# A nanobody against a HEPN domain protein

The site on this HEPN domain protein posed a mixed chemical problem. Across its helices and loops, charged side chains lay close to hydrophobic ones and to exposed backbone. A binder had to cover the greasy parts while compensating any polar group that it took out of water.

The target sequence was: MDLASAEHLLNMHPTPMEVICYHCQQSAEKYLKSYLVLRGKNPPKTHDLDELCKLCSETHDGFGKVADHCSDLTAYGVQTRYPMGLTLEERDTSQALNGARAIREFILALAAELAG

The starting nanobody was: QVQLQESGGGLVQPGGSLRLSCAASGLTFNKYIIGWFRQAPGKEREFVAMIMIVLGRTDYADSVKGRFTISRDNGKNTVYLQMDSLKPEDTAVYYCAARNYLQEIPSGGLEGLSWGQGTQVTVSS

Predicted complex (target, then binder):
């Protein structure tokens, strides 16, 4: 699981911040796409979590609470080695993990409601 | 298609200030990193500053830290470079550059960026 990989990598030195943020973005992407499938939709091929969040919100009005996390995580998924790449700081890894966890918990709660 | 229009260049004395503007069109502003490069005669184009629009995150070349400030105005789709304490070595053509951070850049070079036509900055007594 991408989030478990990100959490394990926090213990490495030097801390691989780009890889951690990438896995956080991938985790959130997969949870949002899984929710769309659960609601009978065909998720688009995209890494843009704002787009996925907007689609998810068409079926549930609670996605506003994770919308900022979706924007941040989309930005953290950018490759940092290119010209004008984002230079990551330790606070970025913390924010990425918090956002990925929040999205996971929110989607799991919604999935549990539908299963009941 | 992305279009970038620079303005604000000119002639200024050492210690003076200029403010460059880069008006962007044909893009979703929040999905871009926008910044500035400069090229002095006989030298390669070098990075100056950037801002990732969605995060407001900035970065600067060491040679300009503390003297230059990049900022954005989302309502006008415009990025500014405030240049203070200008030195003769800041003399160059300044180019606005834009990168969609959702797109992969295959070569990792400068050819994956969108570019403006440049504005001349000359710092001379």
């Amino acid at each position: 699981m991408d989030l478990a990989s990100a959490e394990h990598l926090l213990n490495m030195h030097p801390t691989p911040m780009e890889v951690i943020c990438y896995h956080c973005q991938q985790s959130a992407e997969k949870y949002l796409k899984s929710y769309l499938v659960l609601r009978g939709k065909n998720p688009p091929k995209t890494h843009d979590l704002d787009e996925l969040c907007k689609l998810c919100s068409e079926t549930h009005d609670g996605f506003g609470k994770v919308a900022d996390h979706c924007s941040d995580l989309t930005a953290y998924g950018v490759q940092t080695r290119y010209p004008m790449g984002l230079t990551l700081e330790e606070r970025d890894t913390s924010q990425a993990l918090n956002g990925a966890r929040a999205i996971r918990e929110f989607i799991l709660a919604l999935a549990a409601e539908l299963a009941g | 298609q992305v279009q970038l229009q620079e303005s604000g260049g000119g002639l200024v004395q050492p210690g003076g200030s200029l403010r460059l503007s880069c008006a962007a069109s044909g893009l979703t502003f929040n999905k871009y990193i926008i910044g500035w490069f400069r090229q002095a005669p006989g030298k390669e184009r070098e990075f100056v500053a950037m801002i990732m629009i969605v995060l407001g995150r900035t970065d600067y070349a060491d040679s300009v830290k503390g003297r230059f400030t990049i900022s954005r105005d989302n309502g006008k789709n415009t990025v500014y470079l405030q240049m203070d304490s200008l030195k003769p070595e800041d003399t160059a053509v300044y180019y606005c550059a834009a990168r969609n951070y959702l797109q992969e850049i295959p070569s990792g070079g400068l050819e994956g960026l969108s570019w403006g036509q440049g504005t001349q900055v000359t710092v001379s007594s």

All structures and outcomes described here were computed, and none was confirmed by experiment. Residues are numbered sequentially along each chain, without an antibody numbering scheme.

In the starting model, the binder's CDR1 reached the target's Asp48 and Asp50, CDR2 lay against the helix around Ala75, and CDR3 followed the target loop from Val78 to Met84. Residues from all three CDRs and the framework surrounded that methionine. Each variant was made from the working design, the best so far, and compared with it.

1. Serine in place of Gly35, leucine in place of Ile105 and serine in place of Gly108 were together predicted to diminish binding. In CDR3, Ile105 had rested on the target's Tyr82 and hydrogen-bonded to it through the backbone. Gly108 had grazed the target's Tyr82 and Pro83, and Gly35 in CDR1 its Met84. None of the replacements held a steady contact, the pose shifted, and the binder's Phe37 and Met50 left Met84. No single swap could be blamed from this variant, and none was kept.

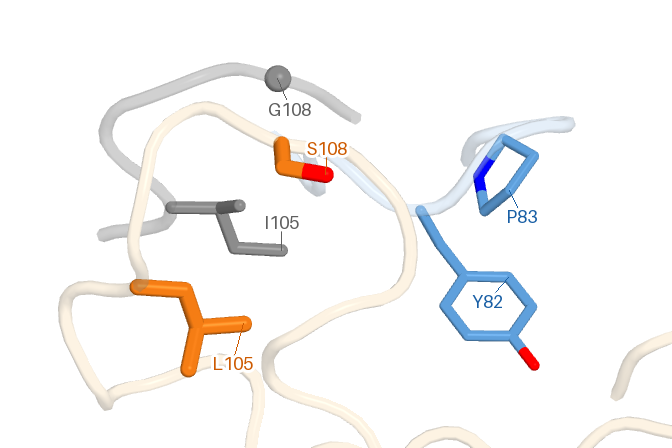
Leucine in place of Ile105 and serine in place of Gly108, with old side chains gray, new ones orange, and the target's Tyr82 and Pro83 blue. Throughout, dashed lines are the polar contacts of just the one model drawn; some don't hold up in repeat predictions, and the text doesn't count them.

2. Phenylalanine in place of Tyr101, in CDR3, was predicted to boost binding. Either ring lay against the target's Thr74, Ala75 and Val78. These residues offer methyl groups, so the patch probably suited a ring with no hydroxyl to accommodate. The binder's Leu113 also gained contact with the target's Pro83, and this variant became the working design.

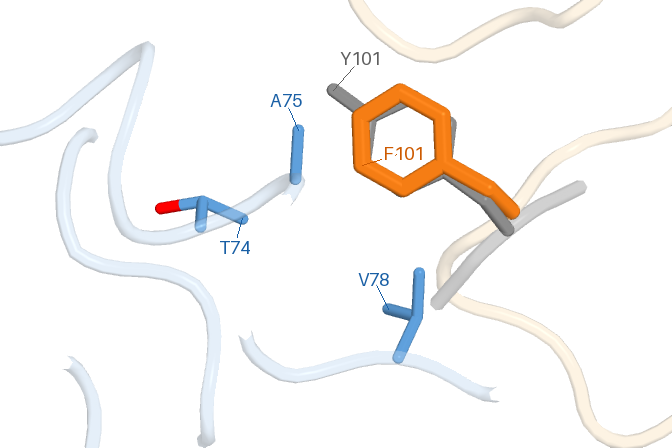
Phenylalanine in place of Tyr101, beside the target's Thr74, Ala75 and Val78.

3. With glutamine in place of Leu102, in CDR3, the nanobody was expected to be a much weaker binder. Leucine had sat against the target's Asp48 and Thr74. Glutamine preserved those contacts and added a hydrogen bond to Asp48, but that bond may not have repaid the cost of stripping water from an amide. Leucine stayed.

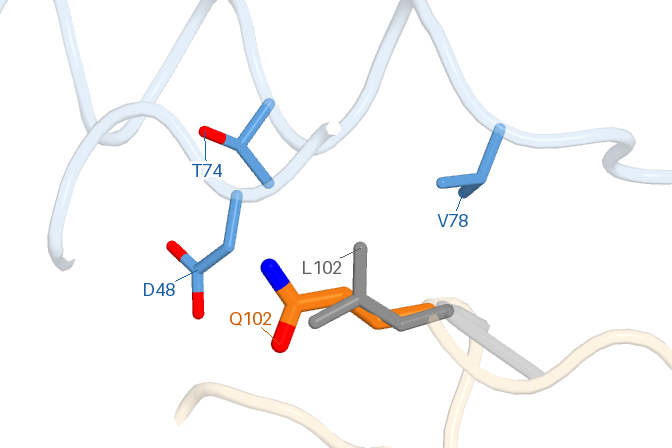
Glutamine in place of Leu102, with the target's Asp48, Thr74 and Val78.

4. Tyrosine in place of Ala97, at the base of CDR3, diminished predicted binding. Alanine only brushed the target's Met84 in the working design, and the much larger ring did no more. Meanwhile the binder's Leu113 lost that methionine, and its Met52 lost the target's Ala75. The bulk seemed to disturb its neighbours for no return, and the swap was dropped.

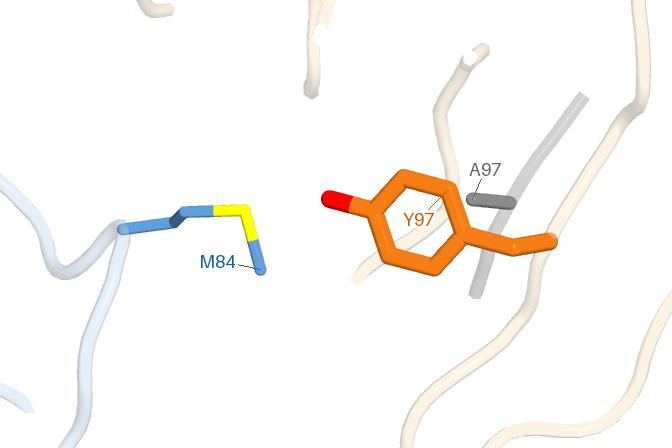
Tyrosine in place of Ala97, near the target's Met84.

5. Isoleucine in place of Leu102 was expected to give a weaker binder. Leucine had reached the target's Asp48 and Thr74, whereas its isomer reached only Asp48. Since the two are similarly hydrophobic, shape was the likely cause: isoleucine branches closer to the backbone. The working design was unchanged.

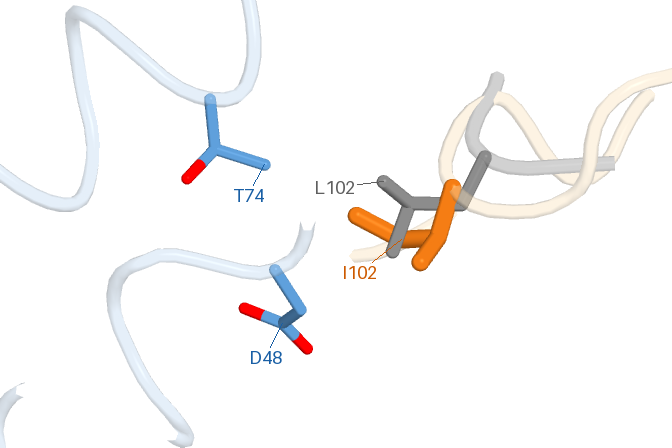
Isoleucine in place of Leu102, beside the target's Asp48 and Thr74.

6. Tyrosine in place of Asp59 in CDR2, with leucine in place of Ala98 and phenylalanine in place of Arg99 in CDR3, was predicted to diminish binding sharply. Asp59 and Ala98 had only skimmed the target, but Arg99 had hydrogen-bonded to its backbone at Arg81 and Pro83. The variant could not be placed reliably and was discarded. Phenylalanine cannot donate such bonds, which made the loss of arginine a plausible, though unisolated, cause.

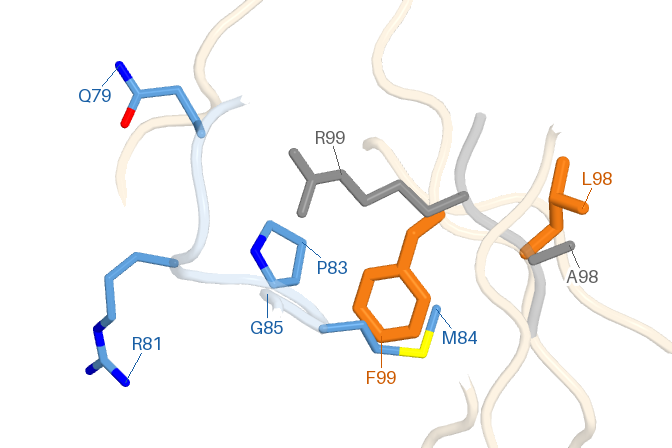
Phenylalanine in place of Arg99 and leucine in place of Ala98, laid onto the earlier design's pose near the target's Arg81, Pro83 and Met84.

7. Serine in place of Gly109, in CDR3, was expected to make a stronger binder. Both residues made only glancing contact with the target's Tyr82 and Pro83, so direct contacts did not explain the gain. Elsewhere, the binder's Ile33 and Arg99 settled against the target's Thr80, while its Met52 left the target's Ala75. Serine, being less flexible than glycine, may have steadied the loop. It was carried forward.

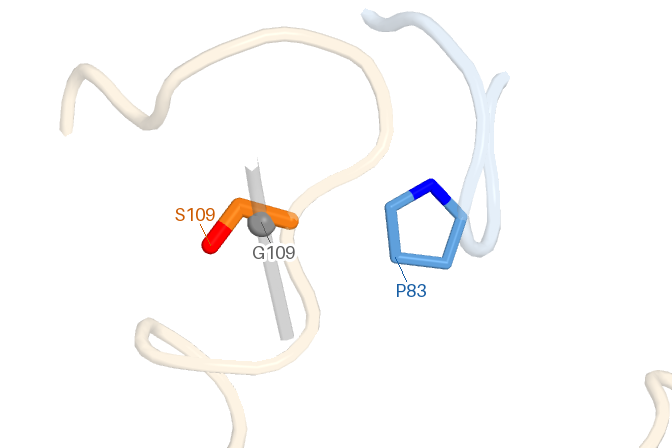
Serine in place of Gly109, near the target's Pro83.

8. Tyrosine in place of Leu102 was predicted to diminish binding greatly. Like glutamine, it kept leucine's contacts with the target's Asp48 and Thr74 and added a hydrogen bond to Asp48. Among other rearrangements, however, the binder's Lys31 lost its salt bridge to the target's Asp50. Leucine was retained, apparently fitting this spot better than a polar, bulkier or differently branched side chain.

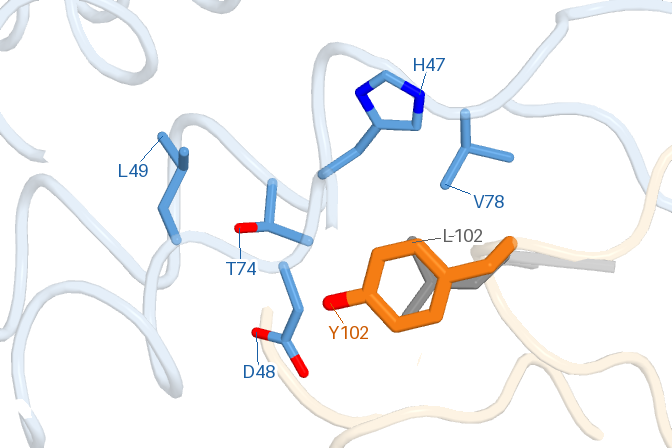
Tyrosine in place of Leu102, among the target's His47, Asp48, Leu49, Thr74 and Val78.

9. Serine in place of Gly35, this time alone, was expected to yield a far weaker binder. Glycine had lain at the edge of the target's Met84, while serine made no lasting contact. The nearby binder residue Ile33 came away from the target's Thr80 and Met84, suggesting that even a small side chain here upset the packing around the methionine. Glycine stayed.

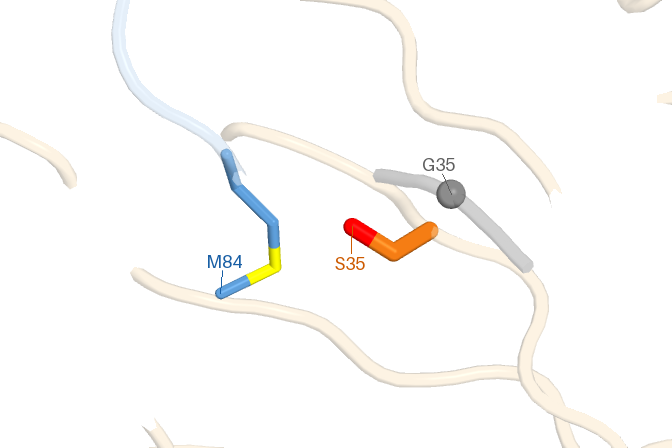
Serine in place of Gly35, near the target's Met84.

10. With leucine in place of Ala97, binding was predicted to diminish. Leucine pressed against the target's Met84, which alanine had hardly reached, but the binder's framework residues Phe37 and Phe47 lost their hold on it. As with tyrosine, a larger residue appeared to displace existing packing, so alanine remained.

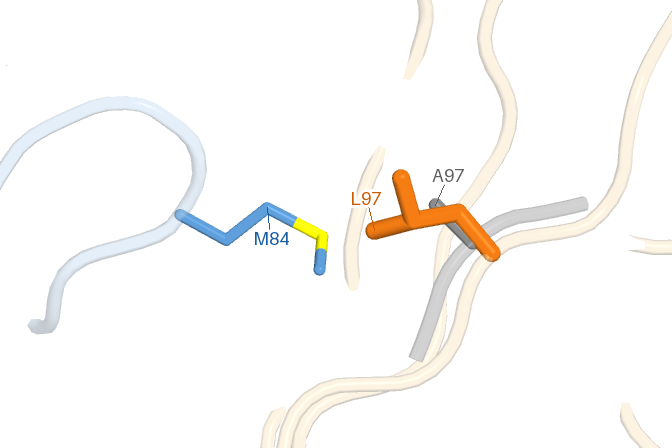
Leucine in place of Ala97, with the target's Met84.

11. Glycine in place of Phe101 greatly diminished predicted binding. The ring had covered the target's Thr74, Ala75 and Val78, and glycine left just a faint touch on Val78. The binder's Arg99 gained hydrogen bonds to the target backbone at Gln79 and Met84, but these evidently did not make up for uncovering the hydrophobic patch. The swap was rejected.

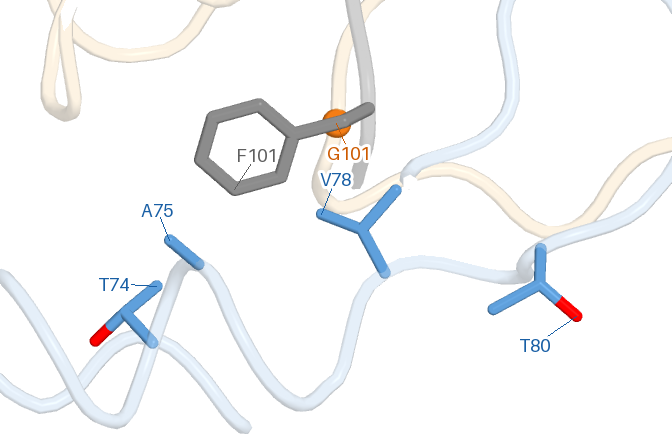
Glycine in place of Phe101, beside the target's Thr74, Ala75, Val78 and Thr80.

12. Tyrosine in place of Phe101, restoring the starting residue, was expected to produce a weaker binder. It still lay on the target's Thr74 and Ala75 but no longer on Val78. The comparison had now run in both directions with the same answer, supporting the inference that the hydroxyl was a liability here. Phenylalanine stayed.

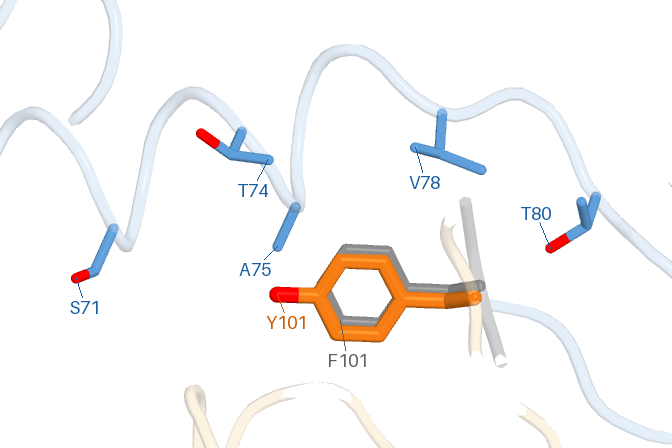
Tyrosine in place of Phe101, with the target's Ser71, Thr74, Ala75, Val78 and Thr80.

13. Proline in place of Ser107, in CDR3, was predicted to diminish binding. Serine had lightly touched the target's Arg81 and Tyr82, and proline brushed only Tyr82. Such marginal contacts explained little. Proline restricts the backbone and may have altered the loop, since the binder's Arg99 also left the target's Thr80. The swap was not kept.

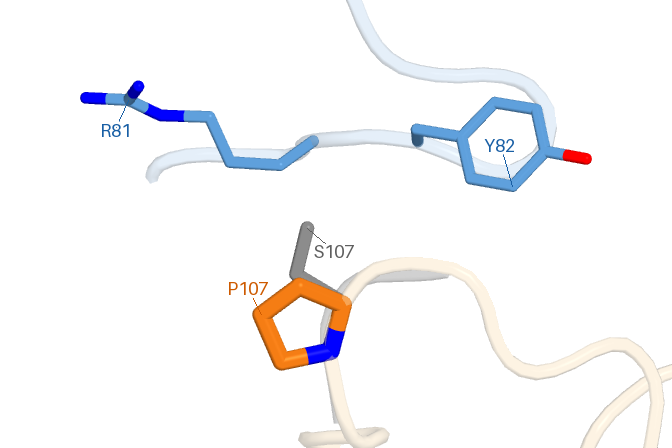
Proline in place of Ser107, near the target's Arg81 and Tyr82.

14. A variant with phenylalanine in place of Ile33, phenylalanine in place of Met52 and glycine in place of Arg57 was expected to be a much weaker binder. In CDR1, Ile33 had contacted the target's Thr80 and Met84. In CDR2, Met52 and Arg57 had leaned on the target's Leu86, and the arginine had formed a salt bridge with its Asp92, despite the like charge of its Arg91 nearby. No dependable pose emerged, and the variant was set aside. Either the lost charge pair or crowding by the new rings could have contributed.

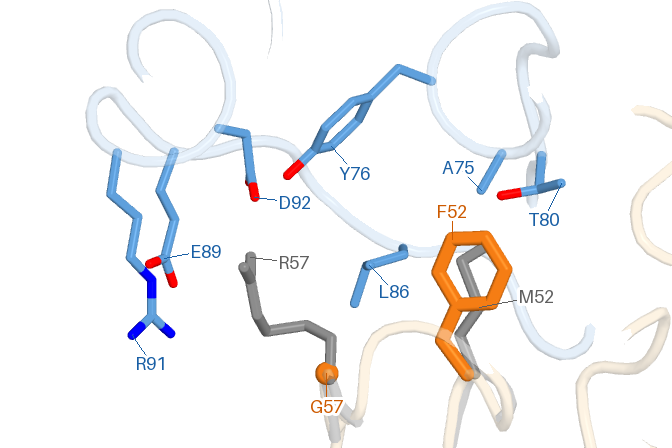
Glycine in place of Arg57 and phenylalanine in place of Met52, laid onto the earlier design's pose near the target's Ala75, Leu86, Arg91 and Asp92.

15. Proline in place of Lys31, in CDR1, was predicted to diminish binding severely. Lysine had formed salt bridges with the target's Asp48 and Asp50, and with proline the nanobody's position became uncertain. Removing the positive partner of those acids was a likely cause, although proline might also have distorted the loop. Lysine was retained.

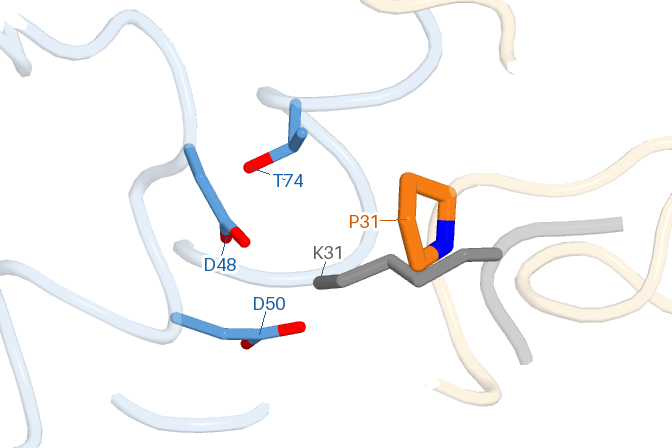
Proline in place of Lys31, with the target's Asp48, Asp50 and Thr74.

16. Tyrosine in place of Arg99, tyrosine in place of Phe101 and glycine in place of Ser109 were together expected to give a far weaker binder. This undid both earlier gains and removed an arginine that had lain along the target's Thr80 and bonded to its backbone at Arg81 and Pro83. The modelled complex was too uncertain to show new contacts. All three swaps may have played a part, and none was carried forward.

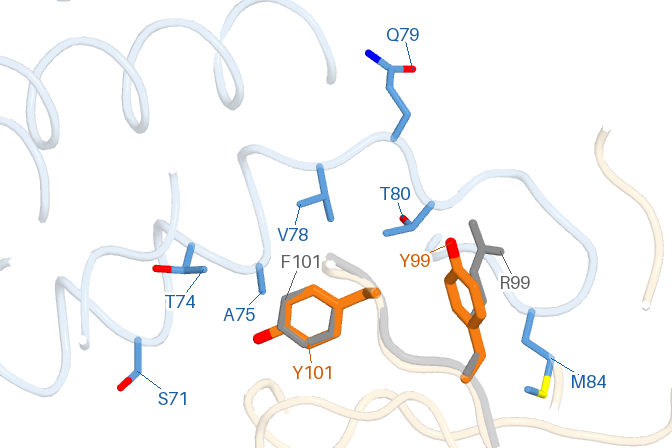
Tyrosine in place of Phe101 and of Arg99, near the target's Thr74, Ala75, Val78, Thr80 and Met84.

17. Histidine in place of Met50 and tryptophan in place of Met52 in CDR2, with asparagine in place of Ser107 in CDR3, were predicted to boost binding. Met52 had touched only the target's Leu86, whereas tryptophan spread across Ala75, Val78, Thr80, Gly85 and Leu86 and hydrogen-bonded to the backbone of Met84. Histidine kept its predecessor's contact with the target's Met84, gave up Leu86 and bonded to the backbone of Gly85. Asparagine made no steady contact. The rings, each combining a flat surface with a polar nitrogen, offered a plausible explanation, but no swap was tested alone. All three were kept.

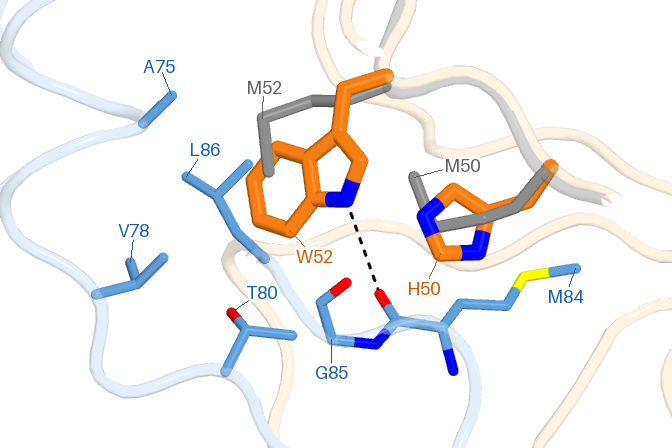
Tryptophan in place of Met52 and histidine in place of Met50, with the target's Ala75, Val78, Thr80, Met84, Gly85 and Leu86.

That last variant was the best overall and was expected to be a much stronger binder than the starting nanobody, with a confidently modelled interface. It differed from the start by His50, Trp52, Phe101, Asn107 and Ser109.

Its sequence was: QVQLQESGGGLVQPGGSLRLSCAASGLTFNKYIIGWFRQAPGKEREFVAHIWIVLGRTDYADSVKGRFTISRDNGKNTVYLQMDSLKPEDTAVYYCAARNFLQEIPNGSLEGLSWGQGTQVTVSS

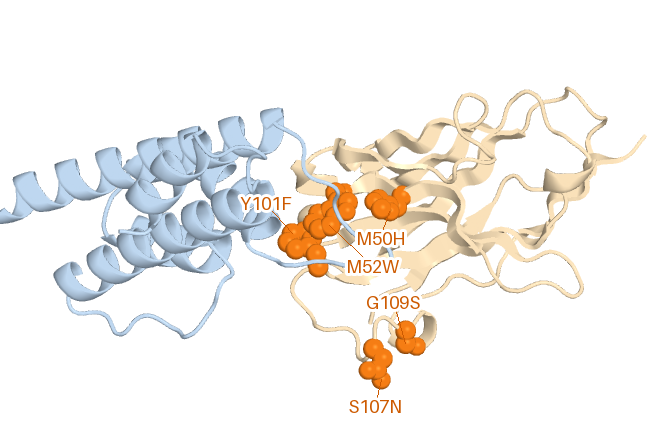
The whole final complex, with the target pale blue, the binder pale orange and the side chains that differ from the start as orange spheres.

What, then, did this target want from a binder? The predictions favored a hydrophobic centre, with the binder's Phe101 on the target's Thr74, Ala75 and Val78, leucine at position 102 beside it, and the binder's Val54 and Leu55, never varied, along the same helix. They favored enclosing the target's Met84 with the binder's Ile33, Phe37 and His50, while binder positions 35 and 97 stayed small. The target loop's backbone was best met by side chains that could both pack and hydrogen-bond, namely His50, Trp52 and Arg99, though these were changed only in combinations. At the edges, the favored design set Lys31 against the target's Asp48 and Asp50, set Arg57 against its Asp92, and had serine rather than glycine at binder position 109.

The predictions argued against added bulk at binder positions 35 and 97, a hydroxyl or a missing ring at 101, and proline at 31 or 107. They also argued against trading Leu102 for a polar or differently shaped side chain, even one that gained a hydrogen bond.